# A nanobody against a Rieske domain protein, substitution by substitution

The starting design is a nanobody that rests its CDR2 and CDR3 loops, along with part of its framework, against a stretch of β-strands on the Rieske 2Fe-2S domain-containing protein of Thiospirillum jenense. All structures here are generated by a model, and the effects on binding are predicted from those interfaces rather than measured.

Target sequence: MVAVAWVNELAEGQFKQVEVNGQAFIIAEAHGLIYALADQCGHEDYPLSYGCIHGDTIKCSLHGSRFDLLTGFPLDEPAELPVPVYRVVVGFDRVWIDPREPVDPEEYYHEVKGY

Starting nanobody: QVQLVESGGGSVQAGGSLRLSCAASGNIDSDYVIGWFRQAPGKEREGVAALILKDGTTYYADSVKGRFTVSLDNAKNTVYLQMNSLKPEDTALYYCAALRRRRINIYEGEEDYDYWGQGTQVTVSA

In silico complex, binder last:
Amino acid sequence: MVAVAWVNELAEGQFKQVEVNGQAFIIAEAHGLIYALADQCGHEDYPLSYGCIHGDTIKCSLHGSRFDLLTGFPLDEPAELPVPVYRVVVGFDRVWIDPREPVDPEEYYHEVKGY
Amino acid sequence: QVQLVESGGGSVQAGGSLRLSCAASGNIDSDYVIGWFRQAPGKEREGVAALILKDGTTYYADSVKGRFTVSLDNAKNTVYLQMNSLKPEDTALYYCAALRRRRINIYEGEEDYDYWGQGTQVTVSA
């Protein structure tokens, strides 16, 4: 696990871009939960960090597709591929991720929601 | 109920090593996080290391990363803190604590830990 942010650097409905070993991620806070996604818009090499948070989604500024923050699944066309999502742990006032391995969305959904 | 008992504290010269033990008993299961905390005289208590029992995930305060290691012995229901390359700044009363995991991607502070041991003193001489 790698520390990528302080909790006090985040606010509801906001995100920040972080970089680990040359790879860019988005750390987002929505409805009191913290998420980590690859900073790329599906199959395009366009940063999601140019977009904005809408509820439990992030909207790509390039083509307007929304992605679910928890699973990375596209909710709108034209996006067809999910954005990789990374396991987040919050502890000692820090946000921790494992940047080497994106999660299985189904398994992560149960872990985050408690089922 | 969960009970936690720390042991293994003591005095050591700088550069030395100690291993602390946190023996857990009661209704503890894989849904818990075990945290190590420390409090030096005149300072606030701070998080040192944590272990998520479900999957073995660990994380460390920057001040101890690379020197301290948390591990679990399932057979003994005991969490260890291996402390290497000890410095005088590591002198503190060390506590283990248990928090029942609800959601891992939400902030939970020291106040959210439900069960605490009584502490074990570690003293590092220059």

Numbering runs sequentially along each chain and follows no antibody scheme. In CDR2, binder Y59 lies against target V89, G91, F92 and W96, while binder D55 forms a salt bridge with target R87. In CDR3, binder I104 and N105 make backbone hydrogen bonds with target V90 and I34, respectively. Each step is compared with the current lead, which is initially this design.

## CDR3 along the target's strands

What does D55->G/Y59->T/I104->E/N105->I do? It is predicted to destabilize the complex severely. No reliable pose emerges, so the cause must be inferred. Glycine cannot keep the salt bridge to target R87, threonine offers less packing surface than tyrosine, and binder E104 would bring a negative charge near target E111.

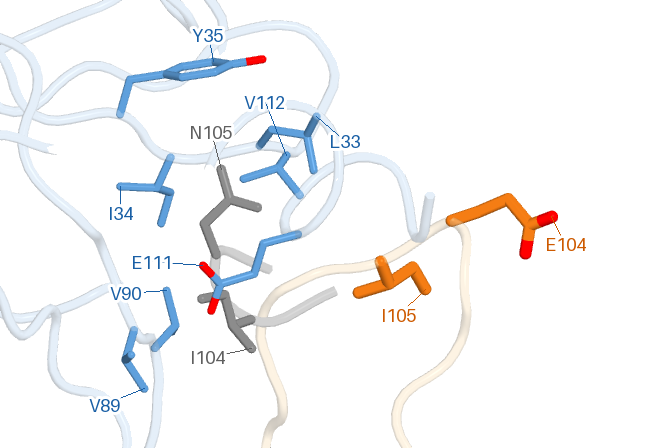
Binder N105->I and I104->E are laid onto the earlier pose near target I34, V90 and E111, with old side chains gray, new ones orange and target residues blue. Each close-up shows one of several predicted models, with close polar atoms joined by dashes; the text follows the consensus of the predictions, so the two can differ.

How does Y59->W/R101->N/I104->Y/N105->W fare? Strong destabilization is predicted, and the binder's placement is uncertain. Replacing binder R101 removes a like charge near target R87, but the large rings at 104 and 105 may not fit where CDR3 meets the target's strands.

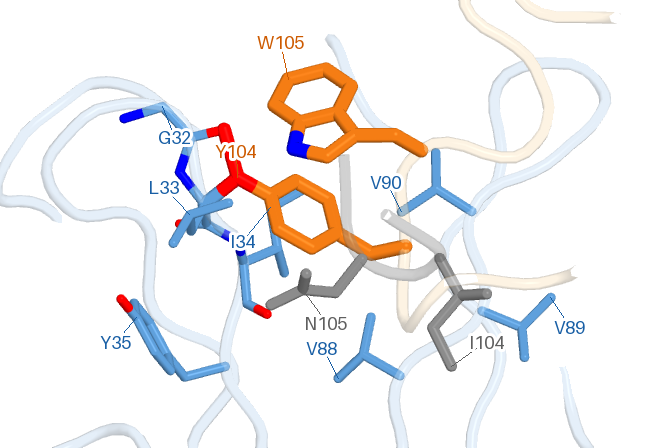
Binder I104->Y and N105->W appear with target L33, I34, V88 and V90.

What about N105->T alone? This is predicted to destabilize the complex greatly. Binder N105 nestles among target L33, I34, V88 and V112 and hydrogen-bonds to the I34 backbone. The variant cannot be placed reliably, which suggests that the shorter, branched threonine suits this particular loop arrangement poorly.

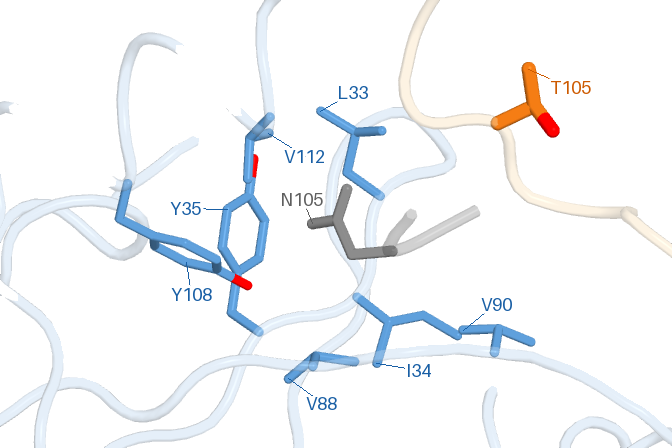
Binder N105->T is overlaid on the earlier pose beside target L33, I34 and V88.

## CDR2 and the surface around target F92

Does T58->S matter? It is predicted to leave the stability of the complex essentially unchanged, and it is not kept. Both side chains only graze target M1, so threonine's extra methyl group seems to contribute little.

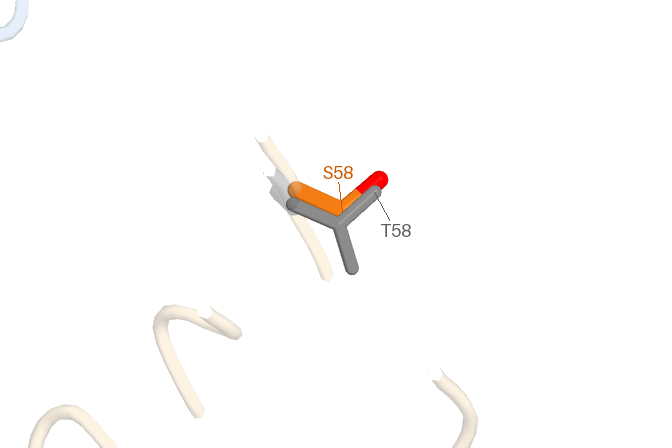
Binder T58->S is shown with no target residue near enough to draw.

What follows from A50->D/D55->K/N105->L? The complex is predicted to be heavily destabilized, with no dependable pose. In the lead's geometry, binder D50 would press a charge against the ring of target F92, and binder K55 would turn attraction to target R87 into repulsion. Leucine at 105 also lacks asparagine's hydrogen-bonding amide. Any of these could contribute.

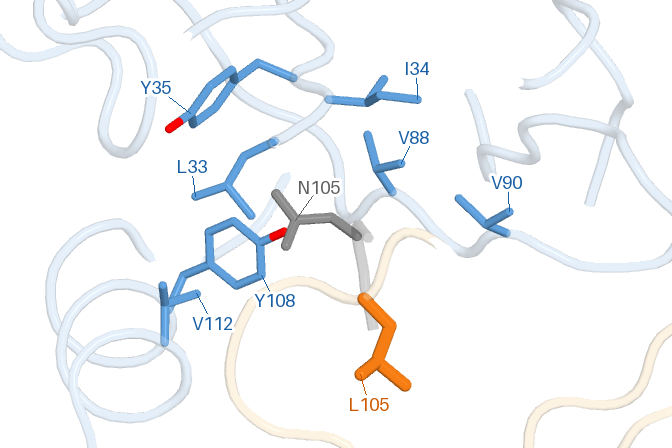
Binder N105->L is drawn with target L33, I34, V88 and V112.

And T58->F/R101->Y/R102->L/Y107->F? This set is also predicted to destabilize the complex sharply. Binder Y107 lies against target V7, V90 and D93 and hydrogen-bonds to D93, so losing its hydroxyl may be costly. With the new pose unresolved, the blame cannot be assigned.

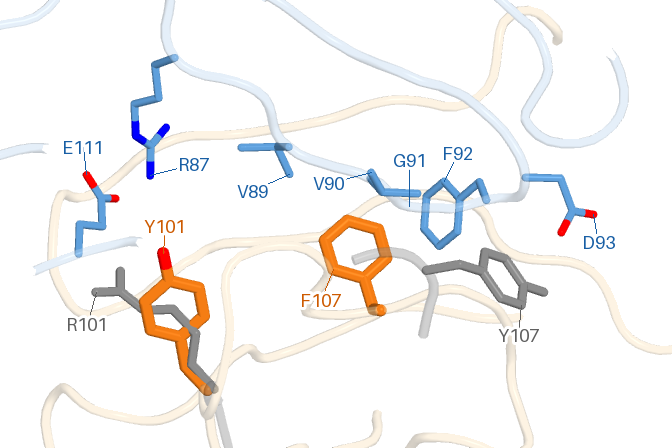
Binder Y107->F and R101->Y are placed on the earlier pose near target R87, V90 and D93.

Where does A50->G/T57->S/Y59->W/R102->N leave the design? It is predicted to destabilize the complex, so the starting design remains the current lead. The new contacts are uncertain. Trimming binder A50 and T57 could loosen packing on target F92 and M1, while tryptophan may fit the site of binder Y59 less well.

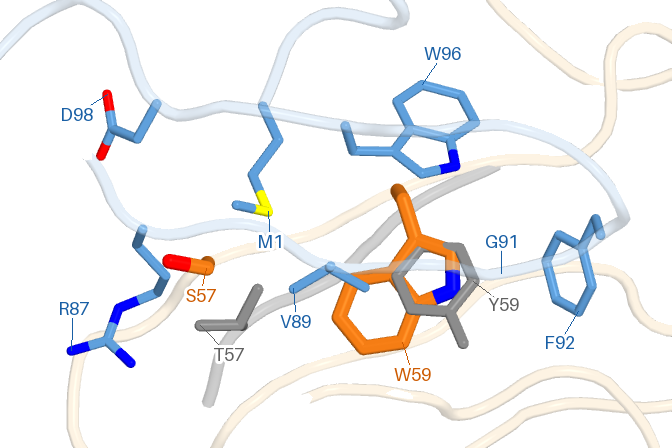
Binder Y59->W and T57->S appear with target M1, R87, F92 and W96.

## Both loops around target R87 and the C-terminal helix

What is the effect of T57->Y/R101->I/I104->P? It is predicted to stabilize the complex, and all three substitutions enter the current lead. Binder T57 touched target M1 and hydrogen-bonded to R87; the larger tyrosine lies against target M1, R87 and D98 and hydrogen-bonds to target E101. Binder I101 removes a positive charge near target R87 and meets target Y115. Binder P104 contacts target L33, V112 and Y115, where isoleucine lay against the charged R87 and E111.

Nearby, binder T58 gains a backbone hydrogen bond with target M1, while binder N105 loses its packing on target L33 and its backbone pairing with I34. Less repulsion and better matching of nonpolar surfaces plausibly explain the gain, though no substitution can be credited alone.

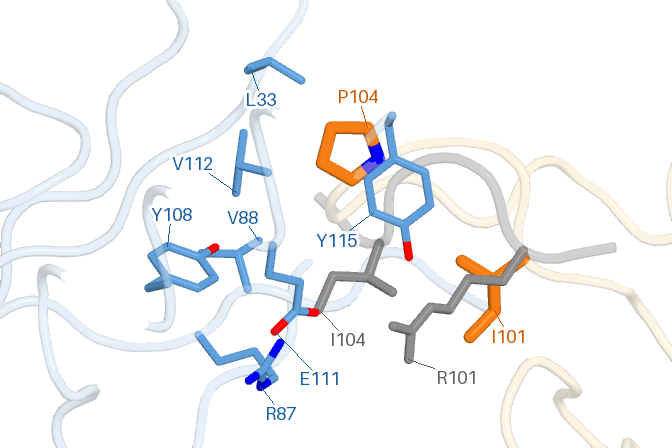
Binder I104->P and R101->I are shown with target L33, R87, V112 and Y115.

How does this lead respond to T58->I/Y59->R/I101->L/N105->A? The prediction is a large destabilization, without a trustworthy pose. Arginine at binder 59 would bring charge to a mostly nonpolar patch, and alanine at 105 has no side-chain group to bond with the backbone of target I34.

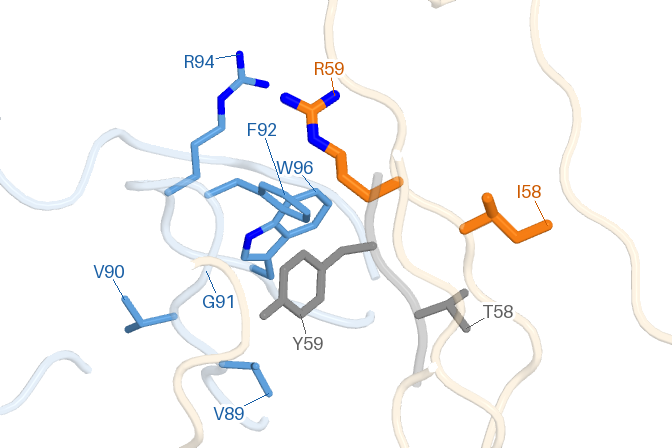
Binder Y59->R and T58->I are drawn with target V89, F92, R94 and W96.

What does N105->T do in this setting? It is predicted to destabilize the complex and is dropped. Binder N105 hydrogen-bonds to the backbones of target I34 and V90, whereas threonine simply rests against target V88. That packing apparently does not repay the lost bonds.

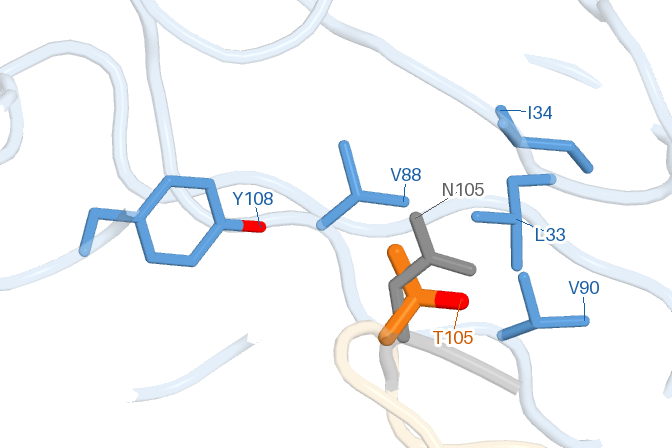
Binder N105->T appears beside target I34, V88 and V90.

What comes of Y57->H/R103->Y/N105->F/Y107->E? Together they are predicted to destabilize the complex strongly. Binder H57 hydrogen-bonds to target D98 and E101 but no longer covers R87, and binder Y103 gains contact with target E111. Binder F105 and E107 touch target L33 and V90, respectively, but lose their predecessors' hydrogen bonds to the target backbone. The salt bridge from binder D55 to target R87 also goes, as does some packing by binder I101 and P104. These losses probably outweigh the new contacts.

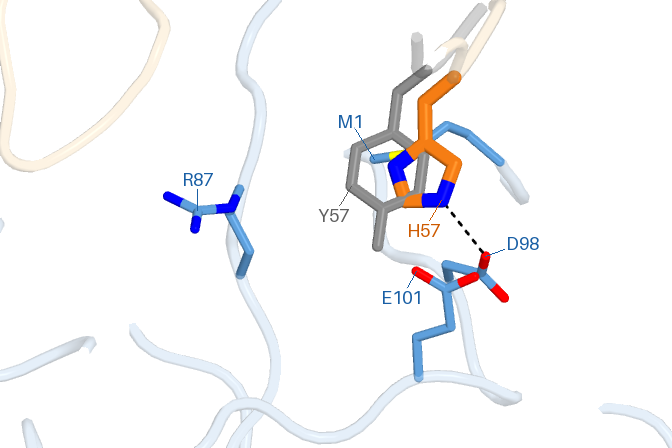
Binder Y57->H is shown among target M1, R87, D98 and E101.

Does R102->K make a difference? Although it keeps the charge, it is predicted to destabilize the complex. The arginine only brushes target Y115, and the lysine finds no lasting partner. Binder T58 loses its backbone bond to target M1, but the local contacts do not explain the result.

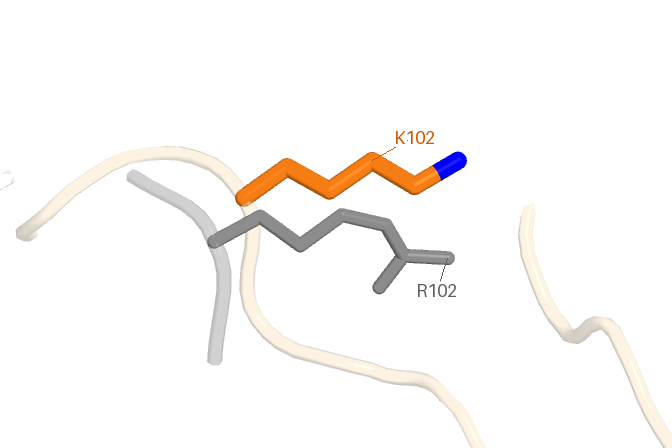
Binder R102->K is pictured with no target residue within drawing range.

What happens with D29->N/Y57->S/I101->P/P104->I? Severe destabilization is predicted, and the pose is unclear. Binder D29, in CDR1, has no regular contact to lose. Likelier causes are the removal of the ring at 57, which lies on target M1, R87 and D98, and the relocation of proline, whose restricted backbone could reshape CDR3.

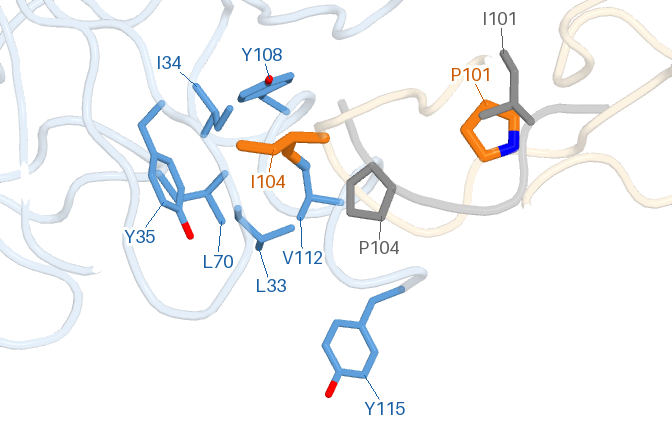
Binder P104->I and I101->P appear with target L33, V112 and Y115.

## The target strand from V88 to G91 and its flanks

How does Y59->V/R102->V/R103->L compare? It is predicted to destabilize the complex greatly, leaving no convincing placement. Both binder arginines merely skim target Y115, so suspicion falls on losing the broad ring of binder Y59, although this step does not isolate it.

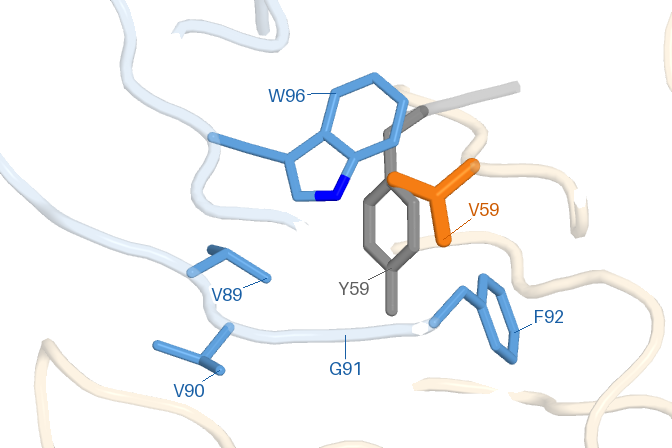
Binder Y59->V is drawn with target V89, G91, F92 and W96.

What does E108->L change? It is predicted to stabilize the complex and joins the current lead. The CDR3 glutamate had no persistent contact, whereas leucine lies against target V89, G91 and F92 and pairs its backbone with V90. A nonpolar side chain can probably settle here because it avoids the cost of stripping water from a charge.

The pose shifts too. Binder Y59 reaches target M1, framework A61 meets target F92, and binder R100 forms a salt bridge with target E111. In exchange, binder I52 leaves target V89, and binder Y57 loses its contacts with target R87 and E101.

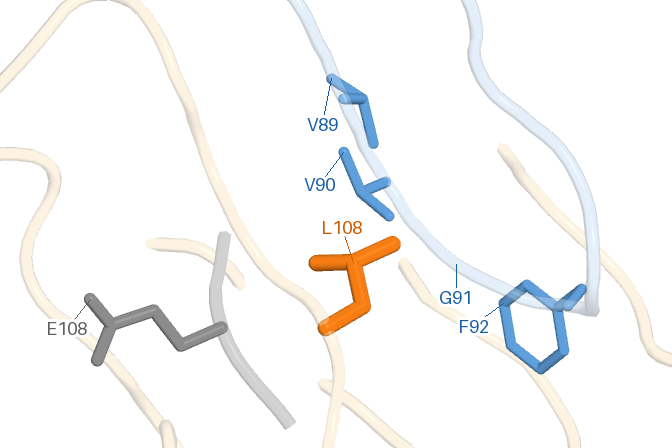
Binder E108->L is shown by target V89, V90, G91 and F92, with the old binder laid onto the new pose.

What about Y59->S/P104->D/N105->L/L108->N? This combination is predicted to destabilize the complex severely, and its geometry is uncertain. In the shifted lead, binder P104 sits among target L70, V103 and Y108, an unlikely home for aspartate. The substitutions at binder 59 and 108 would reduce nonpolar packing around target V89, and leucine at 105 offers no side-chain bond to target I34.

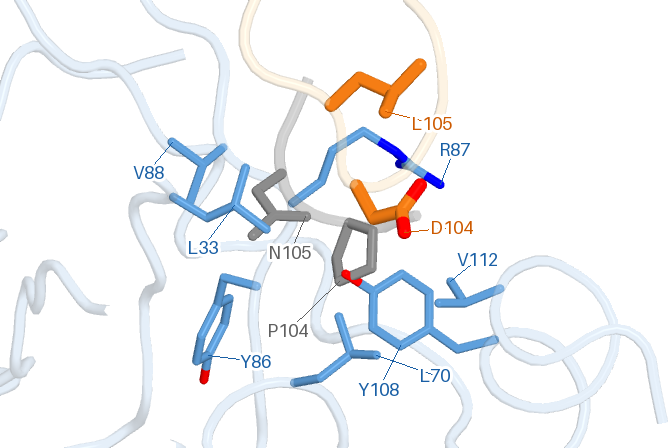
Binder P104->D and N105->L appear with target L33, L70, V88 and Y108.

How does A50->F/R102->K/N105->T/D112->N turn out? The set is predicted to stabilize the complex, and all four substitutions are kept. Binder F50 packs against target F92, which alanine hardly reached. Binder T105 retains the hydrogen bond to the target I34 backbone and leans on target V88 instead of Y35. Binder K102 stays peripheral, and position 112 has no consistent contact before or after.

The backbones of binder R103 and P104 gain hydrogen bonds to target R87, while binder D55 loses its salt bridge and binder Y59 leaves target F92. The new aromatic packing may help, but it is not tested separately. N105->T and R102->K each lost ground alone in earlier leads, so either the shifted pose accommodates them or their companions offset the cost.

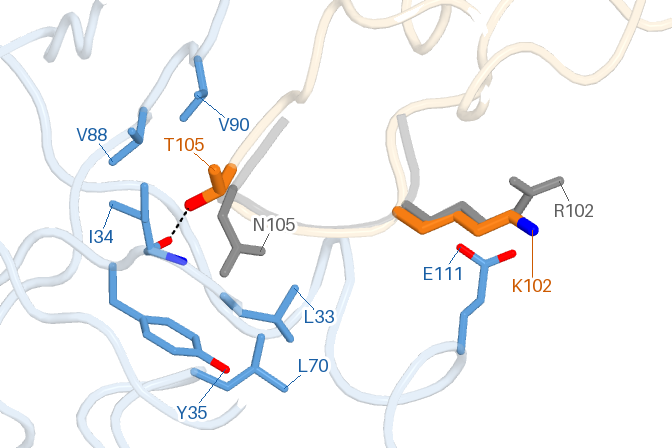
Binder N105->T and R102->K are drawn with target I34, Y35, V88 and E111.

## The interface as a whole

This lead is the best design overall and is predicted to form a far more stable complex than the start. It carries A50->F/T57->Y/R101->I/R102->K/I104->P/N105->T/E108->L/D112->N.

Final nanobody: QVQLVESGGGSVQAGGSLRLSCAASGNIDSDYVIGWFRQAPGKEREGVAFLILKDGYTYYADSVKGRFTVSLDNAKNTVYLQMNSLKPEDTALYYCAALRIKRPTIYLGEENYDYWGQGTQVTVSA

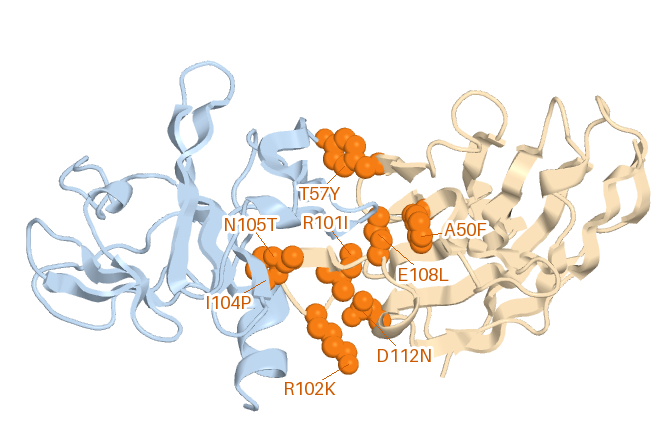
The final complex shows the target in pale blue and the binder in pale orange, with side chains that differ from the start as orange spheres.

What does this target want from a binder? The predictions favor a CDR3 that pairs its backbone with target V88 and V90, through binder P104, I106 and L108, and covers the surrounding surface with nonpolar side chains. Leucine at 108 has the clearest support, since it helps on its own. Binder P104 fits against target L70, V85, V103 and Y108. A small polar residue at binder 105 and tyrosine at 107 supply hydrogen bonds to the target I34 backbone, with the choice of asparagine or threonine at 105 apparently depending on context.

In CDR2, the predictions favor aromatics: F50 on target F92, Y57 on target M1, and Y59 on target V89 and W96. Positive charges suit the target's acidic helix, where binder K54 and R100 pair with target E107 and E111.

The predictions disfavor designs that put charge on the nonpolar patches, replace binder Y59, or make binder 105 nonpolar, although each of those changes appears only alongside other substitutions.